# Nanobody mutants against a Fis family transcriptional regulator

The target is a Fis family transcriptional regulator.

Target sequence: MRKSDKKVENLIIGVLTEVCEDTLKDYDGFLWVTHTVKFTSFPQSLKIICVFETDQYRANFFKGEGHQHVSTVIQKAFNKVGVSLKSASKQISYDIKY

Starting nanobody, numbered sequentially along the chain: QVQLVESGGGLVQTGGSLRLSCAASGRTFSIETMGWFRQAPGKEREFVSSIILGIGRTFYANSVKGRFTISRDNAKNTVYLQMNSLKAEDTAVYYCAAHDGIDVRRLLGEEDLYWGQGTQVTVSS

Computed backbone of the complex, before any changes:
């Protein structure tokens, strides 16, 4: 991993930690957030995965407009560090713990 | 897929110090958080400390704050737990744990973590 890639990785983790502590932890059934990225095509390659305990918690999250809110929060959080996510809502997925 | 190996446990007197190490090997590139849990005989396993590897943010159980310090050496894929001012109540098997995500509660189900084999810490007077 190049030093520049490590800086990008640390930046992503820092933003997601803030989003997790400020926003995601308050949604019922939310467990953790993780990501994947191809550094050569960051930021468009960034994928963010929010994991819920059960499908019912994930379904309740969507009923409560959680996706719209979380997408906005994540986009704003990345903007603070100079990263524009033009398709934030398409770069976030929601999974369940198996 | 990920193997964790603890070392540094042993017998120490009250007030003493020990340093635990946990080396990670295998497919470690996805691991975002590492930490320590402990289990005393007859008790449930409890969270001790964790660190988010990429940014170095640390978390501690209230019972160990000010006495224990978690740190990392990302080049060696290793985390450390410096344990000072040890008390009899710190006697336990200490387990290293790893996770591929950032958790919100530090209360993950045990099947969600990679675990080490454990290292015994015994604090005697």
């Amino acid at each position: 991993m190049r030093k520049s890639d490590k800086k990008v990785e640390n930046l992503i983790i820092g933003v997601l930690t803030e989003v997790c502590e400020d926003t995601l932890k308050d949604y019922d059934g939310f467990l953790w957030v993780t990501h994947t990225v191809k550094f050569t095509s960051f930021p468009q390659s960034l994928k963010i995965i929010c994991v819920f305990e059960t499908d019912q918690y994930r379904a309740n999250f969507f009923k409560g407009e959680g996706h719209q809110h979380v997408s906005t929060v994540i986009q704003k959080a990345f903007n603070k560090v100079g990263v524009s996510l033009k398709s934030a809502s398409k770069q976030i997925s929601y999974d369940i713990k198996y | 897929q990920v193997q964790l190996v603890e070392s540094g446990g042993g017998l120490v007197q009250t007030g003493g110090s020990l340093r635990l190490s946990c080396a990670a090997s295998g497919r470690t590139f996805s691991i975002e958080t590492m930490g320590w849990f402990r289990q005393a005989p007859g008790k449930e396993r409890e969270f001790v400390s964790s660190i988010i590897l990429g940014i170095g943010r640390t978390f501690y159980a209230n019972s160990v704050k000010g006495r224990f310090t978690i740190s990392r050496d990302n080049a060696k894929n290793t985390v450390y737990l410096q344990m000072n001012s040890l008390k009899a109540e710190d006697t336990a098997v200490y387990y290293c744990a790893a996770h591929d995500g950032i958790d919100v509660r530090r209360l993950l189900g045990e099947e969600d973590l990679y675990w080490g084999q454990g290292t015994q810490v015994t604090v005697s007077s």

All structures and outcomes here are computed predictions, and none has been measured experimentally.

1. The first mutant carries D103->E in the binder's CDR3, where the aspartate only grazes target C20, L31 and W32. Predicted affinity is essentially unchanged, and the starting design remains the running best. The glutamate still skims L31 and W32, while binder D100 loses a backbone hydrogen bond to target T34. Lengthening the acid appears to add little.

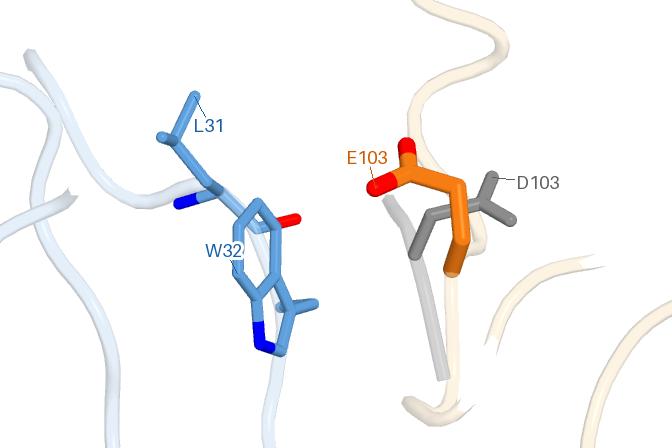
D103->E beside target L31 and W32, with the old side chain gray, the new one orange and target residues blue. These views use one predicted model apiece and draw its polar contacts as dashes; the text follows the consensus of the predictions, so the two can differ.

2. Two CDR3 swaps, L108->R and E111->D, replace a leucine that brushes target L31 and a glutamate that lies against target K97 in a salt bridge. The pair is predicted to improve binding and is carried forward. Binder D111 keeps the bridge, and R108 finds no stable partner. Binder E32 gains contact with target I13, but hydrogen bonds to target H35 and T34 disappear. These contacts do not readily explain the gain.

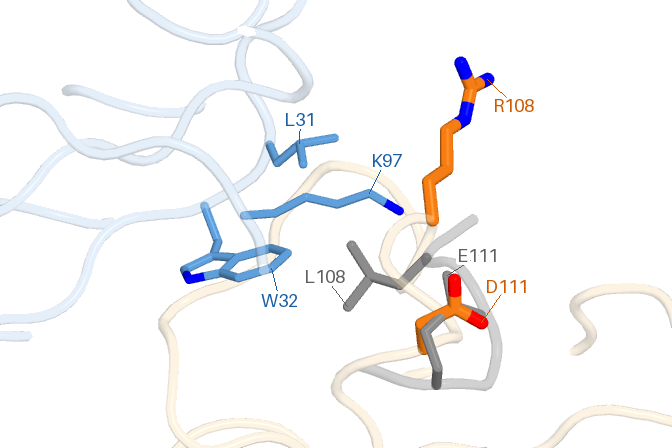
L108->R and E111->D with target L31, W32 and K97.

3. I55->L alters a CDR2 residue resting on the target helix at I13, G14 and T17, and G109->L alters a CDR3 glycine at the edge of target W32. Predicted affinity falls sharply, so both are dropped. Binder L55 holds only T17, L109 makes no lasting contact, and binder F59 leaves target E21. Leucine's branching may fit the helix less well, or bulk at 109 may distort CDR3.

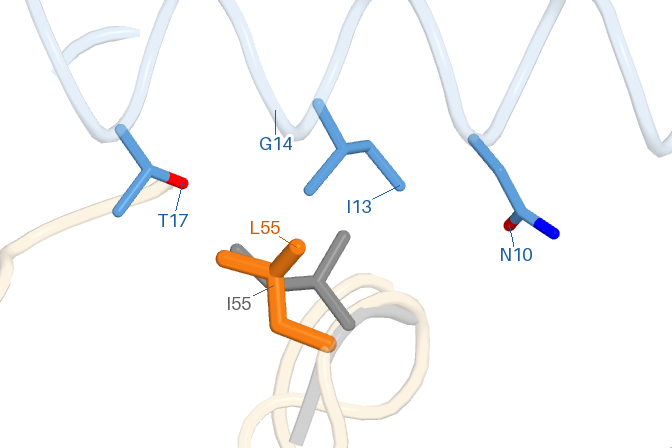
I55->L with target N10, I13, G14 and T17.

4. H99->V replaces a CDR3 histidine that leans against target W32. The swap is computed to be strongly unfavorable and is not kept. Valine has no consistent contact with the target, probably because a short, branched side chain cannot reach the tryptophan as the histidine ring does.

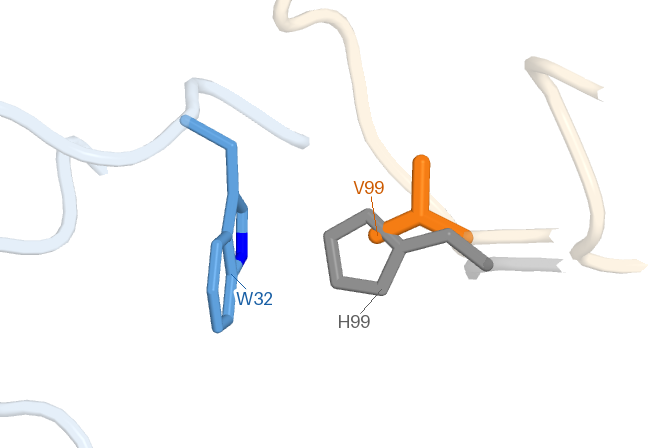
H99->V with target W32.

5. D103->Q removes the charge from an aspartate that, in the running best, sits against target W32. Predicted affinity is higher, and this mutant becomes the running best. Glutamine keeps the W32 contact, binder I52 meets target T17, and binder R105 trades backbone hydrogen bonds for packing against target K25. Since the similarly sized glutamate made no difference in the starting design, a neutral amide may suit this aromatic surface better than an acid.

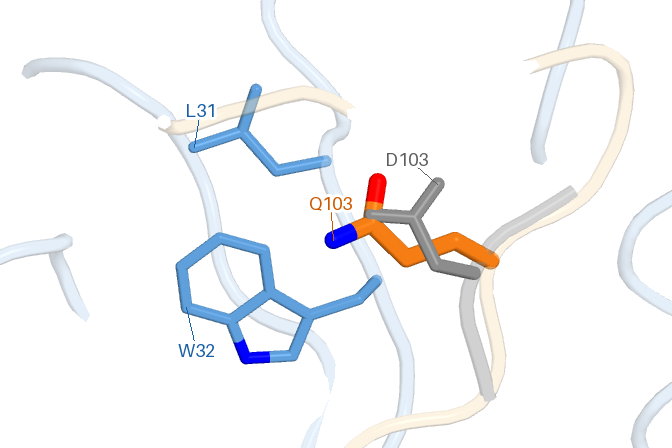
D103->Q with target L31 and W32.

6. R57->M replaces the CDR2 arginine that forms a salt bridge with target E21, and G109->L replaces the glycine grazing target W32 and K97. Together they are predicted to impair binding severely and are discarded. Methionine only skims E21, L109 has no steady partner, and binder I52 and I55 lose contacts with the target helix. The missing charge pair plausibly loosens CDR2, although L109 may also contribute.

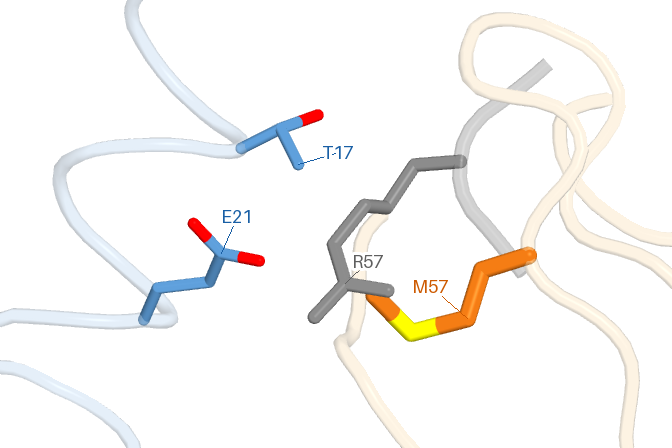
R57->M with target T17 and E21.

7. R57->Y, at the binder's salt bridge to target E21, is combined with G101->L, at a CDR3 glycine lightly touching target strand residues W32, V33 and T34. Predicted affinity is far lower, and the running best stands. The mutant cannot be placed reliably on the target, so its contacts are unknown. Lost charge pairing and crowding at the strand are both possible causes.

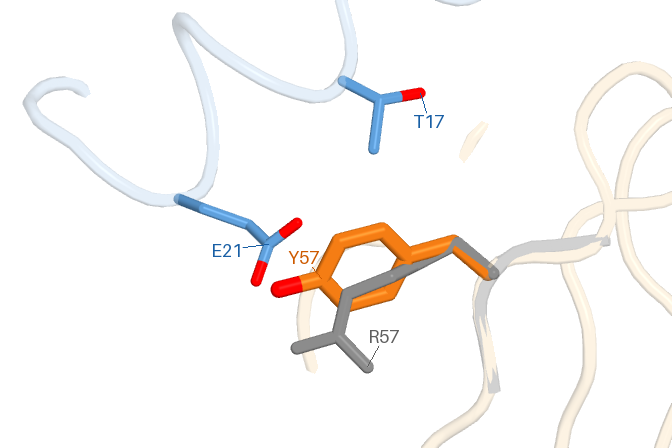
R57->Y, overlaid on the earlier design's pose, with target T17 and E21.

8. G101->I and G109->T put branched side chains on two binder glycines, the first beside the target strand and the second near target W32 and K97. The combination is computed to be highly unfavorable, and neither swap is retained. No dependable binding arrangement emerges. CDR3 may need glycine's small size or backbone freedom at one or both sites.

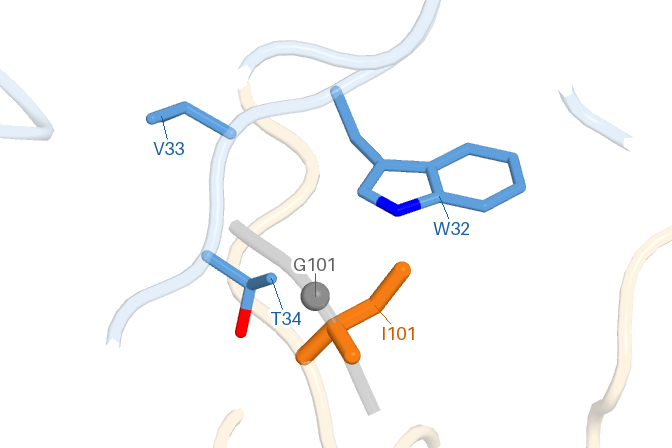
G101->I with target W32, V33 and T34.

9. H99->F changes the binder ring that contacts target W32, while R108->E reverses the charge of a residue now lying on target L31. Predicted affinity falls steeply, leaving the running best in place. Binder F99 still meets W32, whereas E108 leaves L31 and merely brushes W32. The loss may stem from the charge reversal, or phenylalanine may lack a useful polar feature of histidine.

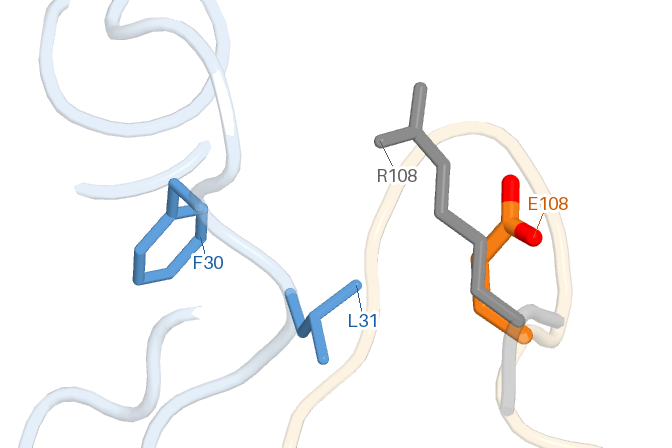
R108->E with target F30 and L31.

10. R57->A shortens the binder's salt-bridge partner for target E21, and G109->S adds a small side chain near target W32 and K97. This mutant is predicted to impair binding greatly and is set aside. Its position on the target is uncertain. Alanine cannot form the bridge, but that effect cannot be separated from the loss of glycine.

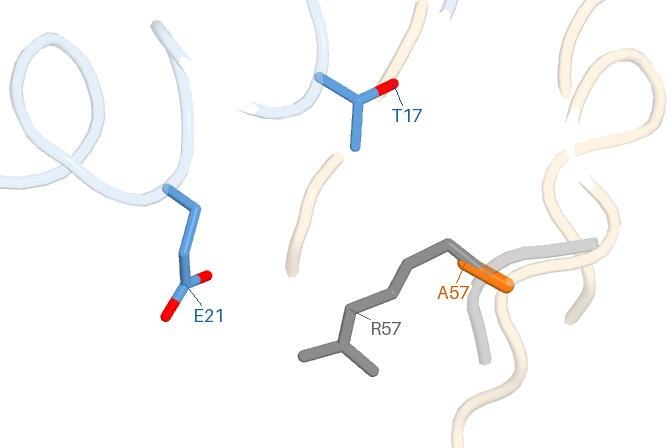
R57->A with target T17 and E21.

11. G101->S and G109->Y change the binder glycines that skim the target strand and target W32 and K97, respectively. Predicted affinity is much lower, and both glycines stay. No well-defined complex is predicted. Even serine may be too large beside the strand, or tyrosine may disturb the loop.

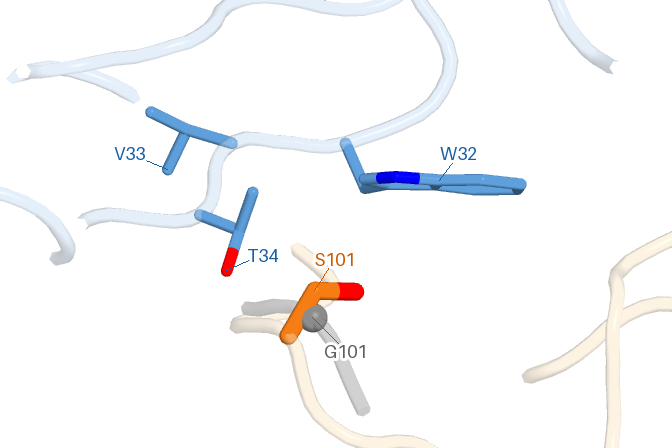
G101->S with target W32, V33 and T34.

12. I102->E replaces a CDR3 residue that nestles against target I13, L16 and T17 and shares a backbone hydrogen bond with target V33. It comes with Q103->L, at the neighbor touching target W32. The pair is computed to be very unfavorable and is dropped. The binder has no trustworthy placement. Putting a carboxylate into a largely hydrophobic patch is a likely cause, though it is not tested alone.

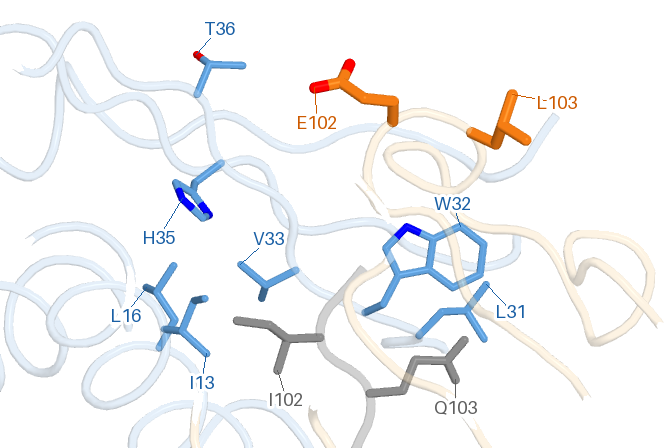
I102->E and Q103->L, overlaid on the earlier design's pose, with target I13, L16, L31, W32, V33, H35 and T36.

13. H99->N removes the binder ring next to target W32, and G101->A adds a methyl group beside target W32, V33 and T34. Predicted affinity falls far below that of the running best, which is kept. No reliable pose is available to interpret. Loss of the ring would fit the valine result at 99, and alanine may also crowd the strand.

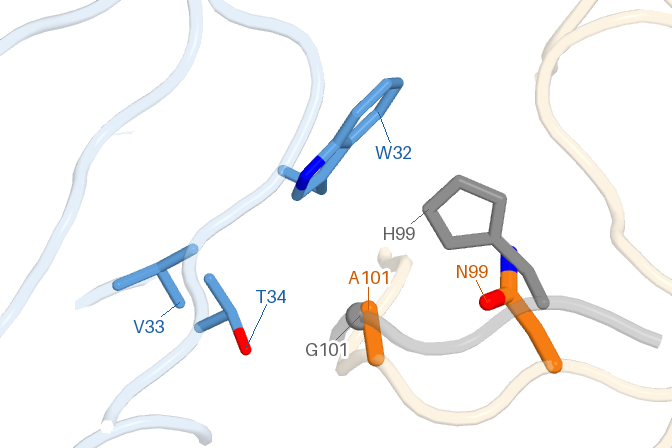
H99->N and G101->A with target W32, V33 and T34.

14. V104->R replaces a CDR3 valine seated against target helix residues C20 and E21. This single swap is predicted to impair binding heavily and is not adopted. The mutant finds no convincing position on the target. Although E21 offers an opposite charge, the site probably suits a compact nonpolar group and cannot accommodate arginine.

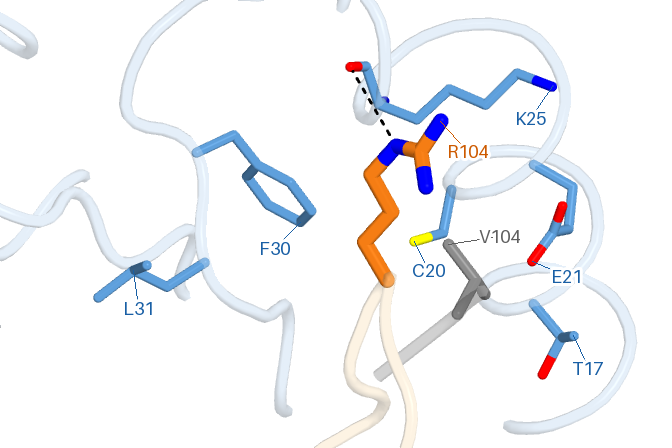
V104->R with target T17, C20, E21, K25, F30 and L31.

15. E32->K reverses a CDR1 charge that touches target I13 and lies close to target E9, while G54->A enlarges a CDR2 glycine grazing target N10 and I13. Predicted affinity rises, and both swaps join the running best. Binder K32 and A54 both rest on I13, which binder I55 gives up. Relief of repulsion from E9, the added methyl contact, or both may account for the gain.

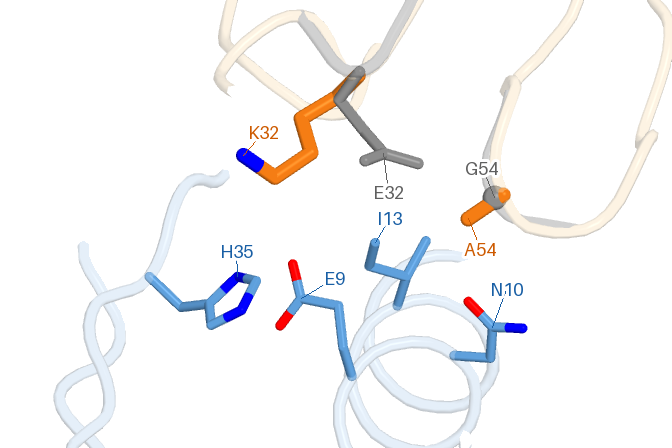
E32->K and G54->A with target E9, N10, I13 and H35.

16. G101->D places an acid at the binder glycine skirting the target strand, and D111->N neutralizes a residue now only marginally touching target K97. The result is computed to be strongly unfavorable, so neither is kept. Binder D101 hydrogen-bonds to target W32 and T34, and N111 to K97, but the salt bridge from binder R57 to target E21 breaks. The new strand contacts may come at the expense of the grip on the helix.

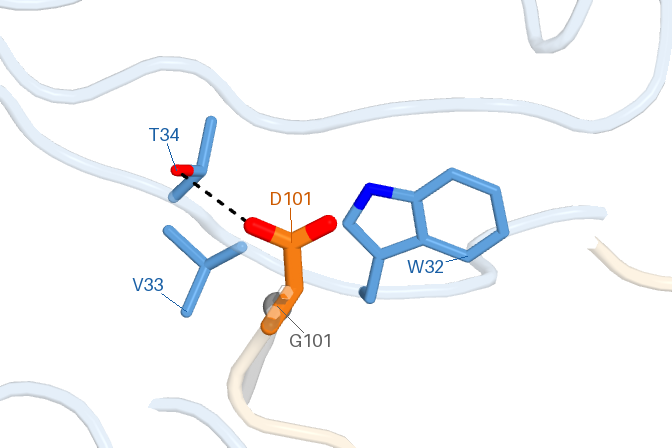
G101->D with target W32, V33 and T34.

17. F59->R replaces a CDR2 ring lying against target E21, and H99->S replaces the histidine against target W32. Predicted affinity is far lower, and the running best is unchanged. Binder R59 forms a salt bridge with E21 and hydrogen bonds to target T34 appear, but S99 has no lasting contact. As with valine, losing the ring at 99 seems costly.

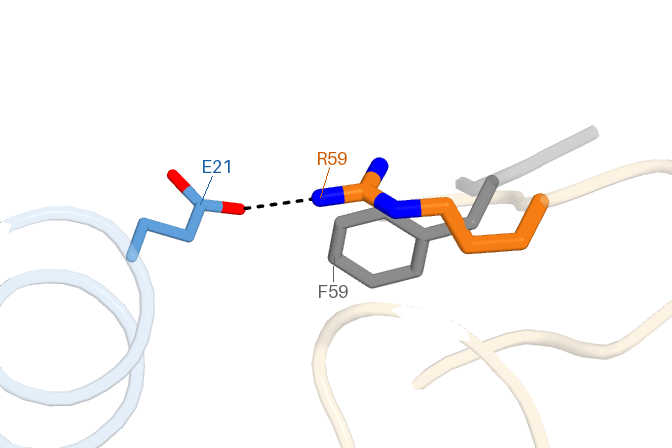
F59->R with target E21.

18. F59->R, again beside target E21, is paired with R105->D, at a CDR3 arginine that touches the like-charged target K25. The mutant is predicted to impair binding and is not carried forward. Binder R59 bridges to E21, but D105 does not engage K25. Binder Q103 loses target W32, and V104 loses target C20 and E21. The added charge pair apparently fails to offset the lost CDR3 packing.

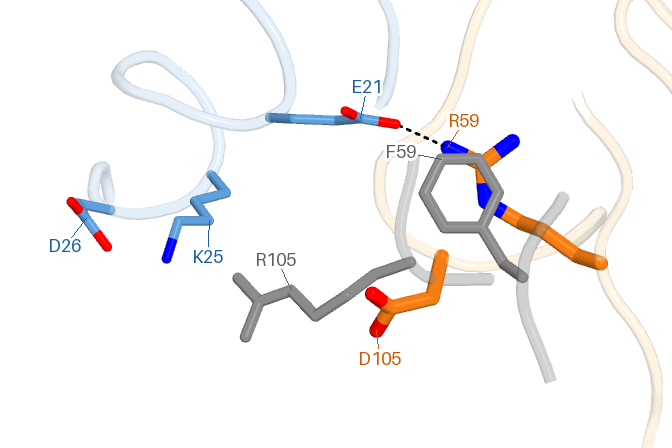
F59->R and R105->D with target E21, K25 and D26.

19. R105->G removes the binder arginine beside target K25, and D112->L replaces a CDR3 aspartate that contacts target W32 and forms a salt bridge with target K97. The pair is computed to be favorable and becomes the running best. Neither new residue contacts the target steadily. Binder E110 gains a backbone hydrogen bond to K97, while R108 loses its bond to target F30 and approaches the like-charged K97. Less repulsion at K25 or a resettled loop may explain the gain.

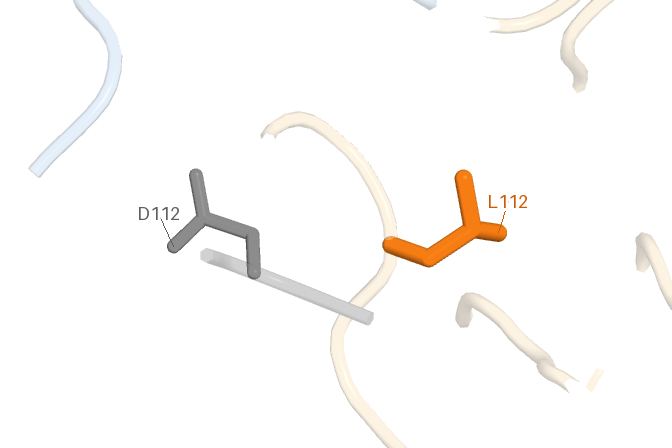
D112->L, with the old binder overlaid on the new pose and no target residue near enough to draw.

The overall best design is mutant 19, which carries E32->K, G54->A, D103->Q, R105->G, L108->R, E111->D and D112->L. Its predicted affinity is far higher than that of the starting nanobody, and its interface is modelled with confidence.

Final sequence: QVQLVESGGGLVQTGGSLRLSCAASGRTFSIKTMGWFRQAPGKEREFVSSIILAIGRTFYANSVKGRFTISRDNAKNTVYLQMNSLKAEDTAVYYCAAHDGIQVGRLRGEDLLYWGQGTQVTVSS

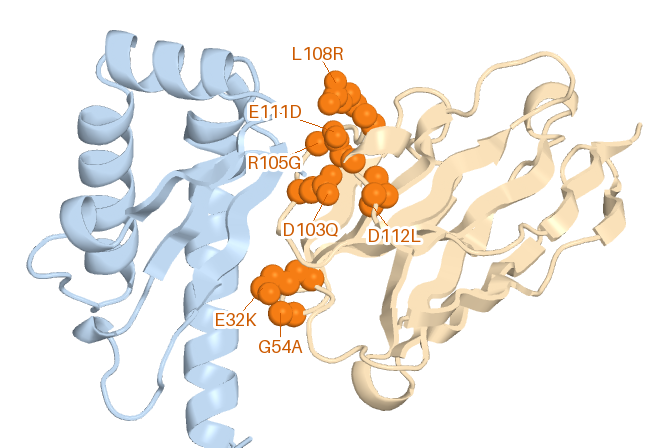
The final complex, with the target pale blue, the binder pale orange and side chains that differ from the start as orange spheres.

The predictions favor a binder that holds both the target helix and the neighboring strand. On the helix, they favor nonpolar binder residues: I102 against target I13, L16 and T17, a compact V104 against C20 and E21, A54 against I13, I55 against G14 and T17, and F59 against E21. Along the strand, the backbone of binder I102 pairs with target V33, while histidine at 99 and a neutral glutamine at 103 meet target W32. The favored charges complement the target, with binder R57 bridging to E21, R108 to E53 and D111 to K97. The best design also has no acid near target E9 and no arginine at 105 beside target K25.

The predictions disfavor arginine at binder position 104, loss of the histidine at 99 and probably an acid at 102. They also argue for preserving binder R57, G101 and G109, although these were only ever changed alongside another swap. Extra hydrogen bonds or salt bridges bring no predicted benefit in mutants that give up the central contacts with target E21 or W32.